Antibody replacements against a periplasmic mercury ion-binding protein

The target is a periplasmic mercury ion-binding protein from Alphaproteobacteria, or possibly one domain of it. The site is a patch of helices, strands and loops that mixes prolines and other hydrophobic side chains with polar and charged ones. The binder is an antibody Fv, made of heavy and light variable domains, and each chain is numbered sequentially rather than by an antibody scheme.

Target sequence: MAAPQQARIEVSELFCPSCPLIAAQAVKSIDSVEIIEGDYDQDAETIVFLVSFDDAVTNAEEIADAPFEYGYPGRVLEMLTGS

Starting design: VH: QVQLQQSGPELVRPGVSVKISCKGSGHNFTDYDMHWVRQSHVKSLEWIGVIFPLIVWTNYNQRFKGKATMTVDKSSSTAYLELARLTSEDSAIYYCSRGYREGHTLLGYWGQGTTLTVSS VL: DIMLTQSPLSLPVSLGDQASISCRSSQGLSPGHRESEVEWYLQKPGQSPKLLIYKTSNLLSGVPDRFSGSGSGTDFILKISRVEAEDLGVYYCFQGNQYPFTFGGGTKLEIK

Backbone model:
């Protein structure tokens, strides 16, 4: 069994208080992804998710792209374990 | 059908702590924000804070920092509000409320309320 | 914190009357490019508040169309075109645009 990978994913343009929930649901919808925590900065309108995932199933860039469908740009800030 | 069932009334002495529960059913508990609101005769409705179970994130109204602690037990689909160092000014009805799915921070579903009485 | 001021505090009506309830915010609710929005709740005696209107003007499913909401900026209004007995209770406006979220002080709709 491969160990889960971890990454920090930044999602921006979260202009409303419910926006981070929508972004989190988008991220969680990617197969194998679990959200460990989120660091939401409402003044910056950003959230940084710490996620775990199976790199045989998905990758950090796919996870970061998920909120874009709802108008929230995402990017990989850093890979943590096994980077 | 979304339902929020809160723990029963509490009568406590000043200075102790109390932990109020809010058990959700009929929905995926972790997909929604959970809010706590209190209602007193003096200040009517006051928003205490929100916990986002999916991202393990909270935001507290500054007026309740140090007084209130919100937690969630995902396995039991239960949210908790702990109130510390109670005084008579903490006597109120405490509600949990779940966000409504329409992409808004809405207090769309409400528990029945938990009456807290802090006797002097 | 954003203060929401409701008027009137008490609104006595006869059944069938039109009712209007005002909510004024102490400042714009969504700075920048976002629209200011409020929600409206009705609390009947002995019950929890119930959501009626979200995003200023959208009726929640199951809410009668005699209810309407409008407004922008700092001024918001809830109207009932023909008051029925089931509409009696306390109405609260609410903002969830900026933390901390806040409620108006309430407007009691009652029979005169």
């Amino acid at each position: 069994m491969a160990a889960p990978q971890q990454a920090r994913i930044e999602v921006s343009e979260l202009f409303c208080p419910s926006c981070p929930l929508i972004a989190a649901q988008a991220v969680k919808s990617i197969d194998s992804v679990e959200i460990i925590e989120g660091d939401y900065d409402q003044d910056a309108e950003t959230i940084v998710f710490l996620v775990s995932f199976d790199d045989a199933v998905t990758n950090a860039e796919e996870i970061a792209d998920a909120p874009f469908e709802y108008g929230y740009p995402g990017r990989v800030l850093e890979m943590l374990t096994g980077s | 059908q979304v339902q929020l069932q809160q723990s029963g009334p509490e009568l406590v002495r000043p200075g102790v702590s109390v932990k109020i529960s809010c058990k959700g059913s009929g929905h995926n508990f972790t997909d929604y924000d959970m809010h706590w609101v209190r209602q007193s005769h003096v200040k009517s409705l006051e928003w205490i804070g929100v916990i986002f179970p999916l991202i393990v994130w909270t935001n507290y109204n500054q007026r309740f920092k140090g007084k209130a602690t919100m937690t969630v037990d995902k396995s039991s689909s239960t949210a908790y509000l702990e109130l510390a160092r109670l005084t008579s000014e903490d006597s109120a009805i405490y509600y949990c409320s779940r966000g409504y799915r329409e992409g808004h921070t809405l207090l769309g579903y409400w528990g029945q309320g938990t009456t807290l009485t802090v006797s002097s | 914190d954003i203060m929401l001021t409701q008027s009137p505090l008490s609104l006595p009506v006869s059944l069938g009357d039109q009712a209007s309830i005002s909510c004024r915010s102490s400042q714009g609710l969504s700075p920048g490019h976002r629209e200011s929005e409020v929600e409206w709740y009705l609390q009947k005696p002995g019950q929890s508040p119930k959501l009626l209107i979200y995003k200023t003007s959208n009726l929640l499913s199951g809410v009668p169309d005699r209810f309407s909401g409008s407004g922008s900026g700092t001024d918001f209004i809830l109207k009932i075109s023909r008051v029925e007995a089931e509409d009696l209770g306390v109405y609260y406006c609410f903002q969830g645009n900026q933390y901390p979220f806040t409620f108006g002080g309430g407007t009691k709709l009652e029979i005169k």

Every structure and binding outcome here is computed rather than measured, and may be mistaken.

In the starting model, the heavy CDR-H2 loop lies against the target's helix around Pro20 to Lys28 and the neighbouring strands. CDR-H3 reaches the target's Pro17, Ser18 and Gln25, while the light chain meets its Phe15, Pro17 and Gln42. Each trial is made from the best design so far, called the parent sequence, and compared with it.

Trial 1. Consider light Y99R. Relative to the parent sequence, the predicted affinity is greatly lowered. Light Tyr99, in CDR-L3, rests against the target's Pro17 and Gln42, but the arginine variant cannot be placed on the target reliably. Aromatic rings pair well with proline, so a flexible, charged side chain is plausibly a poor substitute. Tyrosine stays.

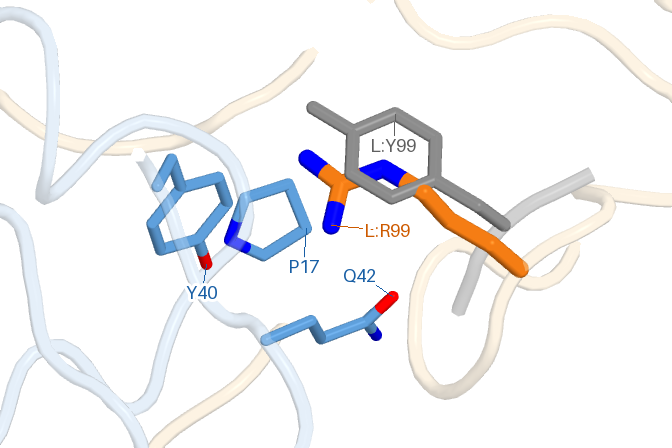
Light Y99R is shown near the target's Pro17, Tyr40 and Gln42, with the old side chain gray, the new one orange and target residues blue. These views use one predicted model apiece and draw its polar contacts as dashes; the text counts only contacts that most of the models share.

Trial 2. The heavy L54F + light R34K + light Y99F variant is compared with the parent sequence, and its predicted binding is judged worse. In the parent, heavy Leu54 lies on the target's Ala24, Gln25 and Lys28, light Arg34 on its Phe15, and light Tyr99 on its Pro17 and Gln42. The replacements look modest, adding bulk, shortening a basic side chain and removing a hydroxyl. Yet no dependable binding geometry emerges, and we cannot tell which is responsible. None is kept.

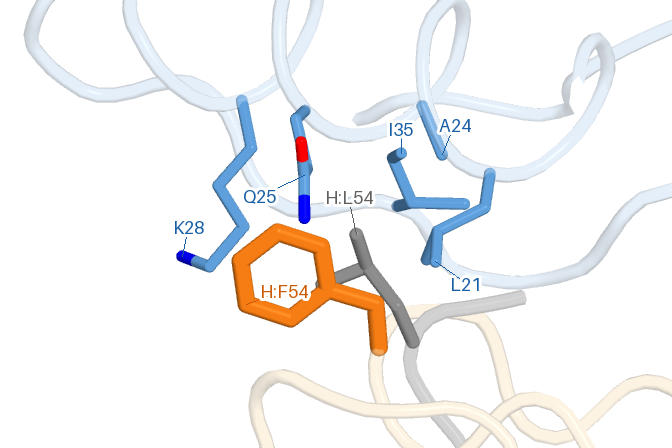
Heavy L54F is shown with the target's Leu21, Ala24, Gln25, Lys28 and Ile35.

Trial 3. The modelled grip of the heavy D33S + light R34G + light N97V variant neither tightens nor loosens appreciably. Heavy position 33 only grazes the target's Leu21, and light position 97 its Pro17, both before and after. Glycine at light 34 gives up arginine's contact with the target's Phe15. That contact may be worth little here, although the other replacements could mask a cost. The parent sequence stands.

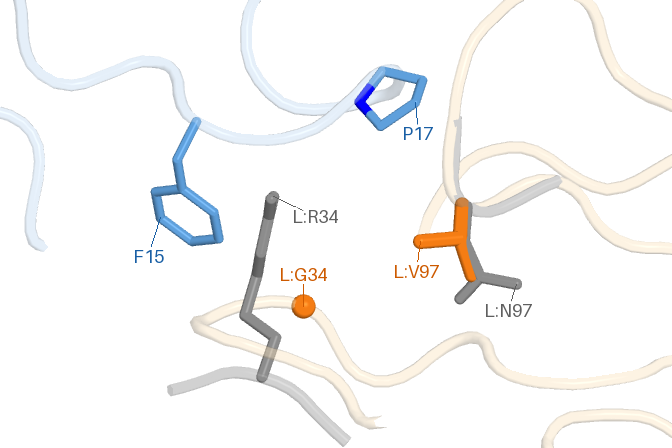
Light R34G and N97V are shown near the target's Phe15 and Pro17, with the old binder laid onto the new pose.

Trial 4. Carrying light P31D, the binder is predicted to bind better than the parent sequence. Neither proline nor aspartate at this CDR-L1 position holds a steady contact with the target. Elsewhere, light His33 gains a hydrogen bond to the target's Glu45, heavy Val56 meets its Glu37, and heavy Leu106 settles on its Pro17 as light Tyr99 and Phe101 lose their packing there. Proline restricts the backbone, so removing it may let the loop sit more favorably. This variant becomes the parent sequence.

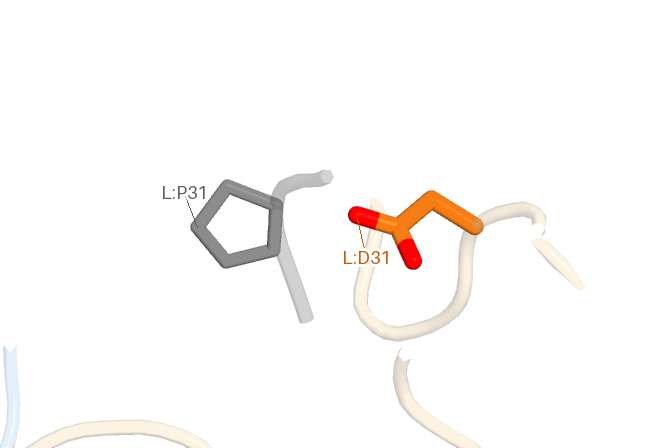
Light P31D is shown with the old binder laid onto the new pose and no target residue close enough to draw.

Trial 5. Consider heavy R101L. The computed affinity is lowered relative to the parent sequence. Heavy Arg101, in CDR-H3, packs against the target's Gln25 and hydrogen-bonds to both that residue and Tyr70. Leucine has no polar group to offer and makes no lasting contact. The binder shifts: light Tyr99 and Phe101 return to the target's Pro17, but heavy Phe52 leaves its Pro20, heavy Leu54 leaves its Gln25, and heavy Ile55 loses a backbone hydrogen bond to its Gly38. Arginine seems to anchor this particular pose, and it stays.

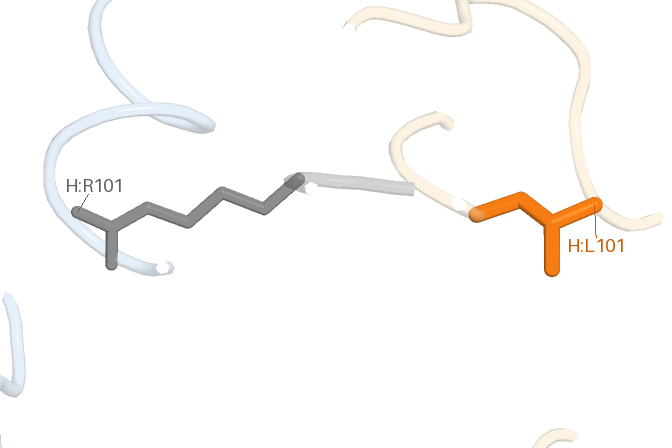
Heavy R101L is shown with the old binder laid onto the new pose and no target residue within drawing range.

Trial 6. When the heavy F52L variant is set against the parent sequence, its modelled binding comes out worse. The ring of heavy Phe52, in CDR-H2, rests on the target's Pro20, which leucine only brushes. New packing on the target's Gly38 and Pro17 comes with lost contacts at its Glu37, Gln42 and Glu45. Both side chains are hydrophobic, so the likely difference is the broad, flat face that phenylalanine presents to proline. The replacement is dropped.

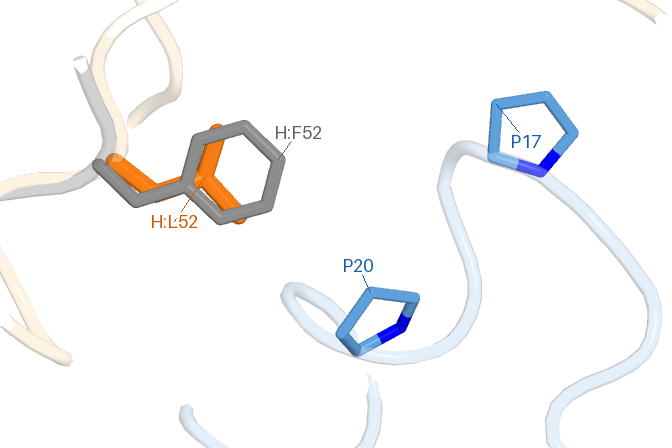
Heavy F52L is shown beside the target's Pro17 and Pro20.

Trial 7. The predicted grip of the light R34G + G96S + F101L variant tightens. Light Arg34 packs on the target's Phe15 and Glu45, forms a salt bridge with Glu45 and hydrogen-bonds to the Gln42 backbone, and glycine surrenders all of this. Light position 96 remains at the fringe of the target's Pro17, while light Leu101 packs against that proline where phenylalanine only skimmed it. The pose moves, taking heavy Leu54 off the target's Ala24, Gln25 and Lys28. Heavy Asp31 gains a salt bridge to that lysine, and heavy Phe52 reaches the target's Leu21. The new seating may outweigh the losses, but no single replacement can take the credit. All three enter the parent sequence.

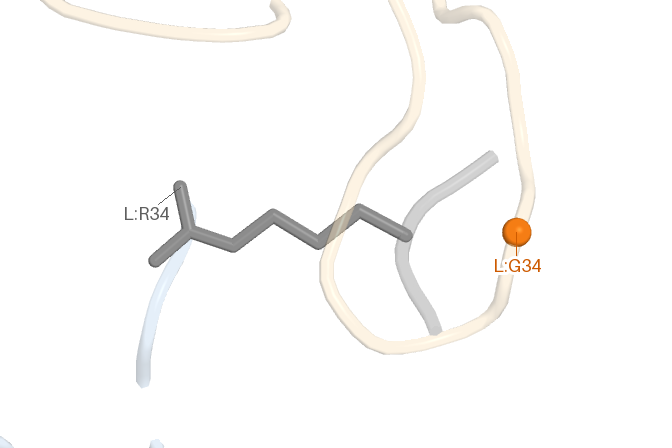
Light R34G is shown with the old binder laid onto the new pose and no target residue near enough to include.

Trial 8. Carrying light L60A, the binder is expected to bind far worse than the parent sequence. This CDR-L2 position has no steady contact with the target as either residue. Heavy Asp31, Ile55 and Leu106 lose packing on the target's Lys28, Tyr40 and Ser18, respectively, while heavy Glu102 and Thr105 gain contacts. These exchanges do not readily explain so large a drop. Leucine may support the antibody's own structure, and it is retained.

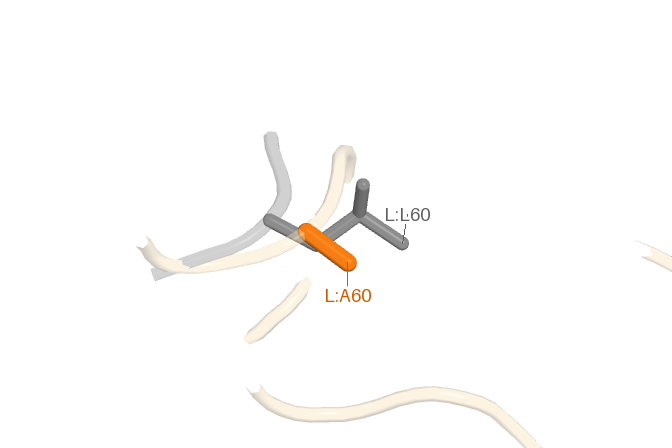
Light L60A is shown with the old binder laid onto the new pose and no target residue close enough to appear.

Trial 9. Consider heavy I55T + heavy L106Y + light Q98Y. Predicted affinity falls far below that of the parent sequence. In the parent, heavy Ile55 sits against Gly38, Tyr40 and Ile47 on the target's strands, heavy Leu106 covers its Pro17 and Ser18, and light Gln98 just reaches its Pro17. The variant has no trustworthy pose. Threonine may be too small and polar for the strand patch, or the tyrosines may crowd the proline, but this trial cannot separate the causes. All three are discarded.

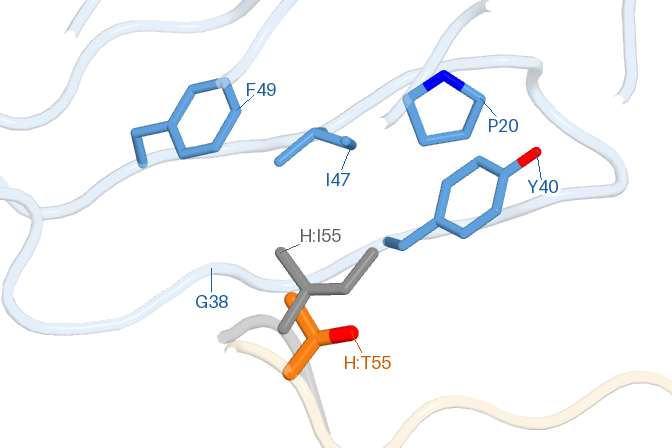
Heavy I55T is shown with the target's Pro20, Gly38, Tyr40, Ile47 and Phe49, with the variant laid onto the earlier design's pose.

Trial 10. The heavy Y32H + light T56A + light N97V variant is weighed against the parent sequence, and its computed binding is judged worse. Heavy Tyr32, in CDR-H1, packs against the target's Leu21 and Gln25, which the smaller histidine hardly reaches. Light position 56 has no steady contact, and light 97 stays marginal to the target's Cys16 and Pro17. Heavy Ile55 also loses the target's Ile47. Thinner packing on the helix is a reasonable suspect, though it is not tested alone. The parent is unchanged.

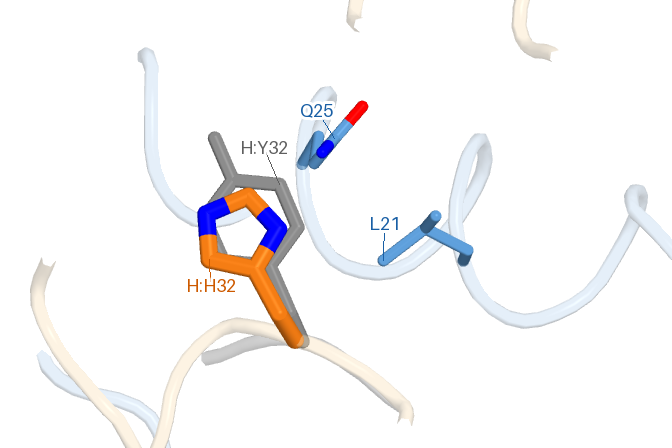
Heavy Y32H is shown next to the target's Leu21 and Gln25.

Trial 11. With light G32R, the modelled grip on the target tightens. Glycine at this CDR-L1 position scarcely meets the target's Phe15. Arginine lies against that ring and forms a salt bridge with the target's Glu45, so its long stem and charged tip both find suitable partners. Light Arg34 engaged the same two residues before trial 7, and the gain probably comes from reaching them again from another position. This variant becomes the parent sequence.

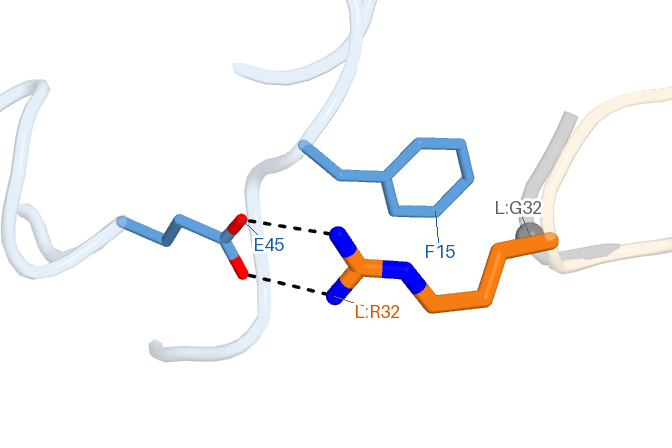
Light G32R is shown with the target's Phe15 and Glu45.

Trial 12. Carrying heavy F52L + light H33L + light N97V, the binder is predicted to bind worse than the parent sequence. Heavy Phe52 covers the target's Pro20 and Leu21, whereas leucine only grazes its Pro20 and Tyr40. Light His33 fits against the target's Phe15, Gly71 and Tyr72, and leucine keeps only Phe15. Light position 97 remains peripheral. Trial 6 makes F52L a likely contributor, but losing the histidine ring may also matter. None is carried forward.

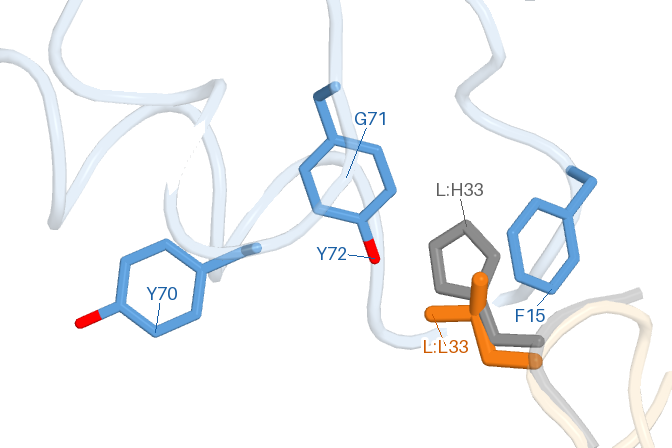
Light H33L is shown among the target's Phe15, Tyr70, Gly71 and Tyr72.

Trial 13. Consider heavy I55S + heavy H104F + light H33T. The expected affinity is sharply lowered relative to the parent sequence. Serine at heavy 55 trades packing on the target's Gly38, Tyr40 and Ile47 for glancing contacts along its residues 35 to 38. Phenylalanine at heavy 104 keeps the target's Ile22 but loses its Tyr70 and cannot make histidine's hydrogen bond to its Gln25. Threonine at light 33 merely brushes the target's Phe15. The binder shifts, making some new helix contacts and losing others. Three separate anchors appear to weaken together, so the blame cannot be divided. The variant is set aside.

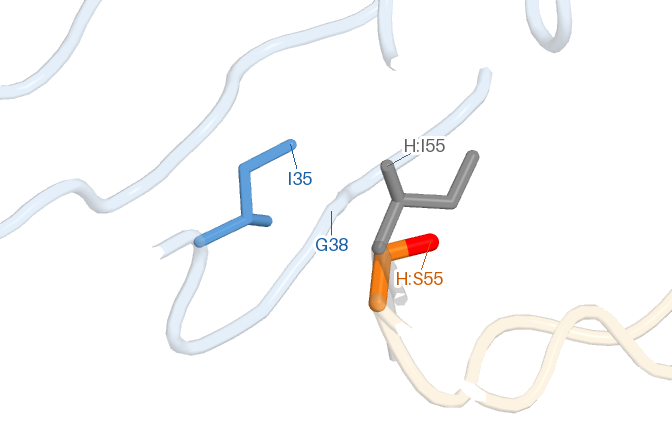
Heavy I55S is shown near the target's Ile35 and Gly38, with the old binder laid onto the new pose.

Trial 14. The heavy R101L variant is compared with the current parent sequence, and its predicted binding is judged about equivalent. Heavy Arg101 now only skims the target's Gln25, and leucine makes no steady contact. Heavy Asp31 gains a backbone hydrogen bond to that glutamine, while heavy Tyr32 loses the target's Leu21. The same replacement was costly in trial 5, when arginine held two hydrogen-bond partners, which suggests that its value depends on the pose. The parent keeps arginine.

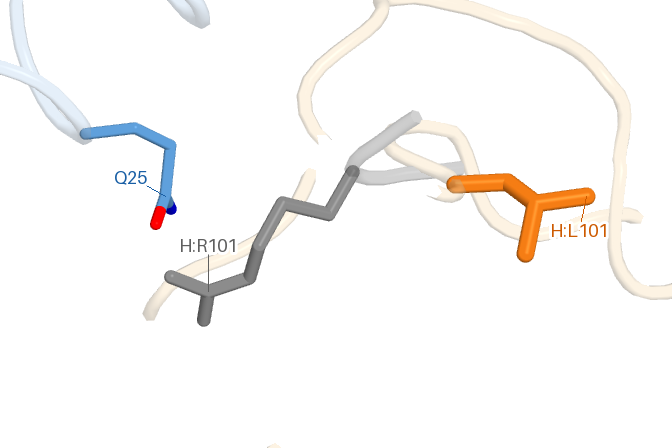
Heavy R101L is shown near the target's Gln25.

Trial 15. The computed grip of the heavy G108A variant is neither noticeably tighter nor looser. Neither residue at this CDR-H3 position keeps contact with the target. As in trial 14, heavy Asp31 gains a backbone hydrogen bond to the target's Gln25 and heavy Tyr32 lets go of its Leu21. The added methyl group seems to be tolerated without helping, and glycine stays.

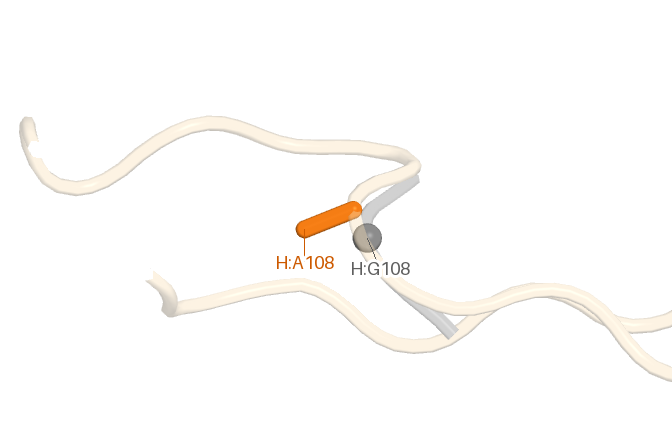
Heavy G108A is shown with no target residue close enough to draw.

The best design overall is the one from trial 11, carrying light P31D + G32R + R34G + G96S + F101L with the heavy chain unchanged. It is predicted to bind far better than the starting design, and its interface is modelled with confidence.

Final design: VH: QVQLQQSGPELVRPGVSVKISCKGSGHNFTDYDMHWVRQSHVKSLEWIGVIFPLIVWTNYNQRFKGKATMTVDKSSSTAYLELARLTSEDSAIYYCSRGYREGHTLLGYWGQGTTLTVSS VL: DIMLTQSPLSLPVSLGDQASISCRSSQGLSDRHGESEVEWYLQKPGQSPKLLIYKTSNLLSGVPDRFSGSGSGTDFILKISRVEAEDLGVYYCFQSNQYPLTFGGGTKLEIK

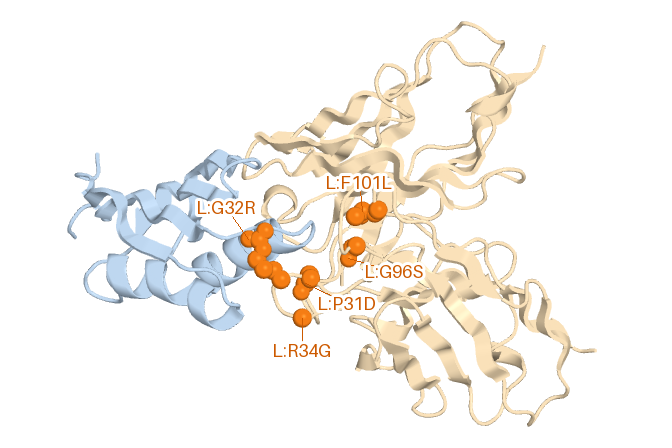
The whole final complex is shown with the target pale blue, the binder pale orange and the side chains that differ from the start as orange spheres.

On the target's helical face, the predictions favor an aromatic ring at heavy 52 over Pro20 and Leu21. The best model also has heavy Tyr32 on Leu21, an acidic heavy Asp31 opposite Lys28, and heavy His104 packing on Ile22 and Tyr70 while hydrogen-bonding to Gln25. On the target's strands, it uses hydrophobic side chains: heavy Leu54 on Ile35, with a backbone hydrogen bond to Gly38, heavy Ile55 on Gly38, Tyr40 and Ile47, and heavy Trp57 on Tyr40.

At the target's loops, the favored design surrounds Pro17 with light Tyr99, light Leu101 and heavy Leu106. The target's Phe15 meets light Asp31, Arg32 and His33, with the arginine also pairing with Glu45 and the histidine reaching Gly71 and Tyr72.

The predictions argue against arginine at light 99, leucine at heavy 52, a return to proline at light 31, and alanine at light 60, despite that position's lack of direct contact. Small polar residues at heavy 55 and the loss of the rings at light 33 or of tyrosine at heavy 32 also look unfavorable, though those were tried only in combinations. Heavy Arg101 appears to matter only in a pose where it can make its hydrogen bonds.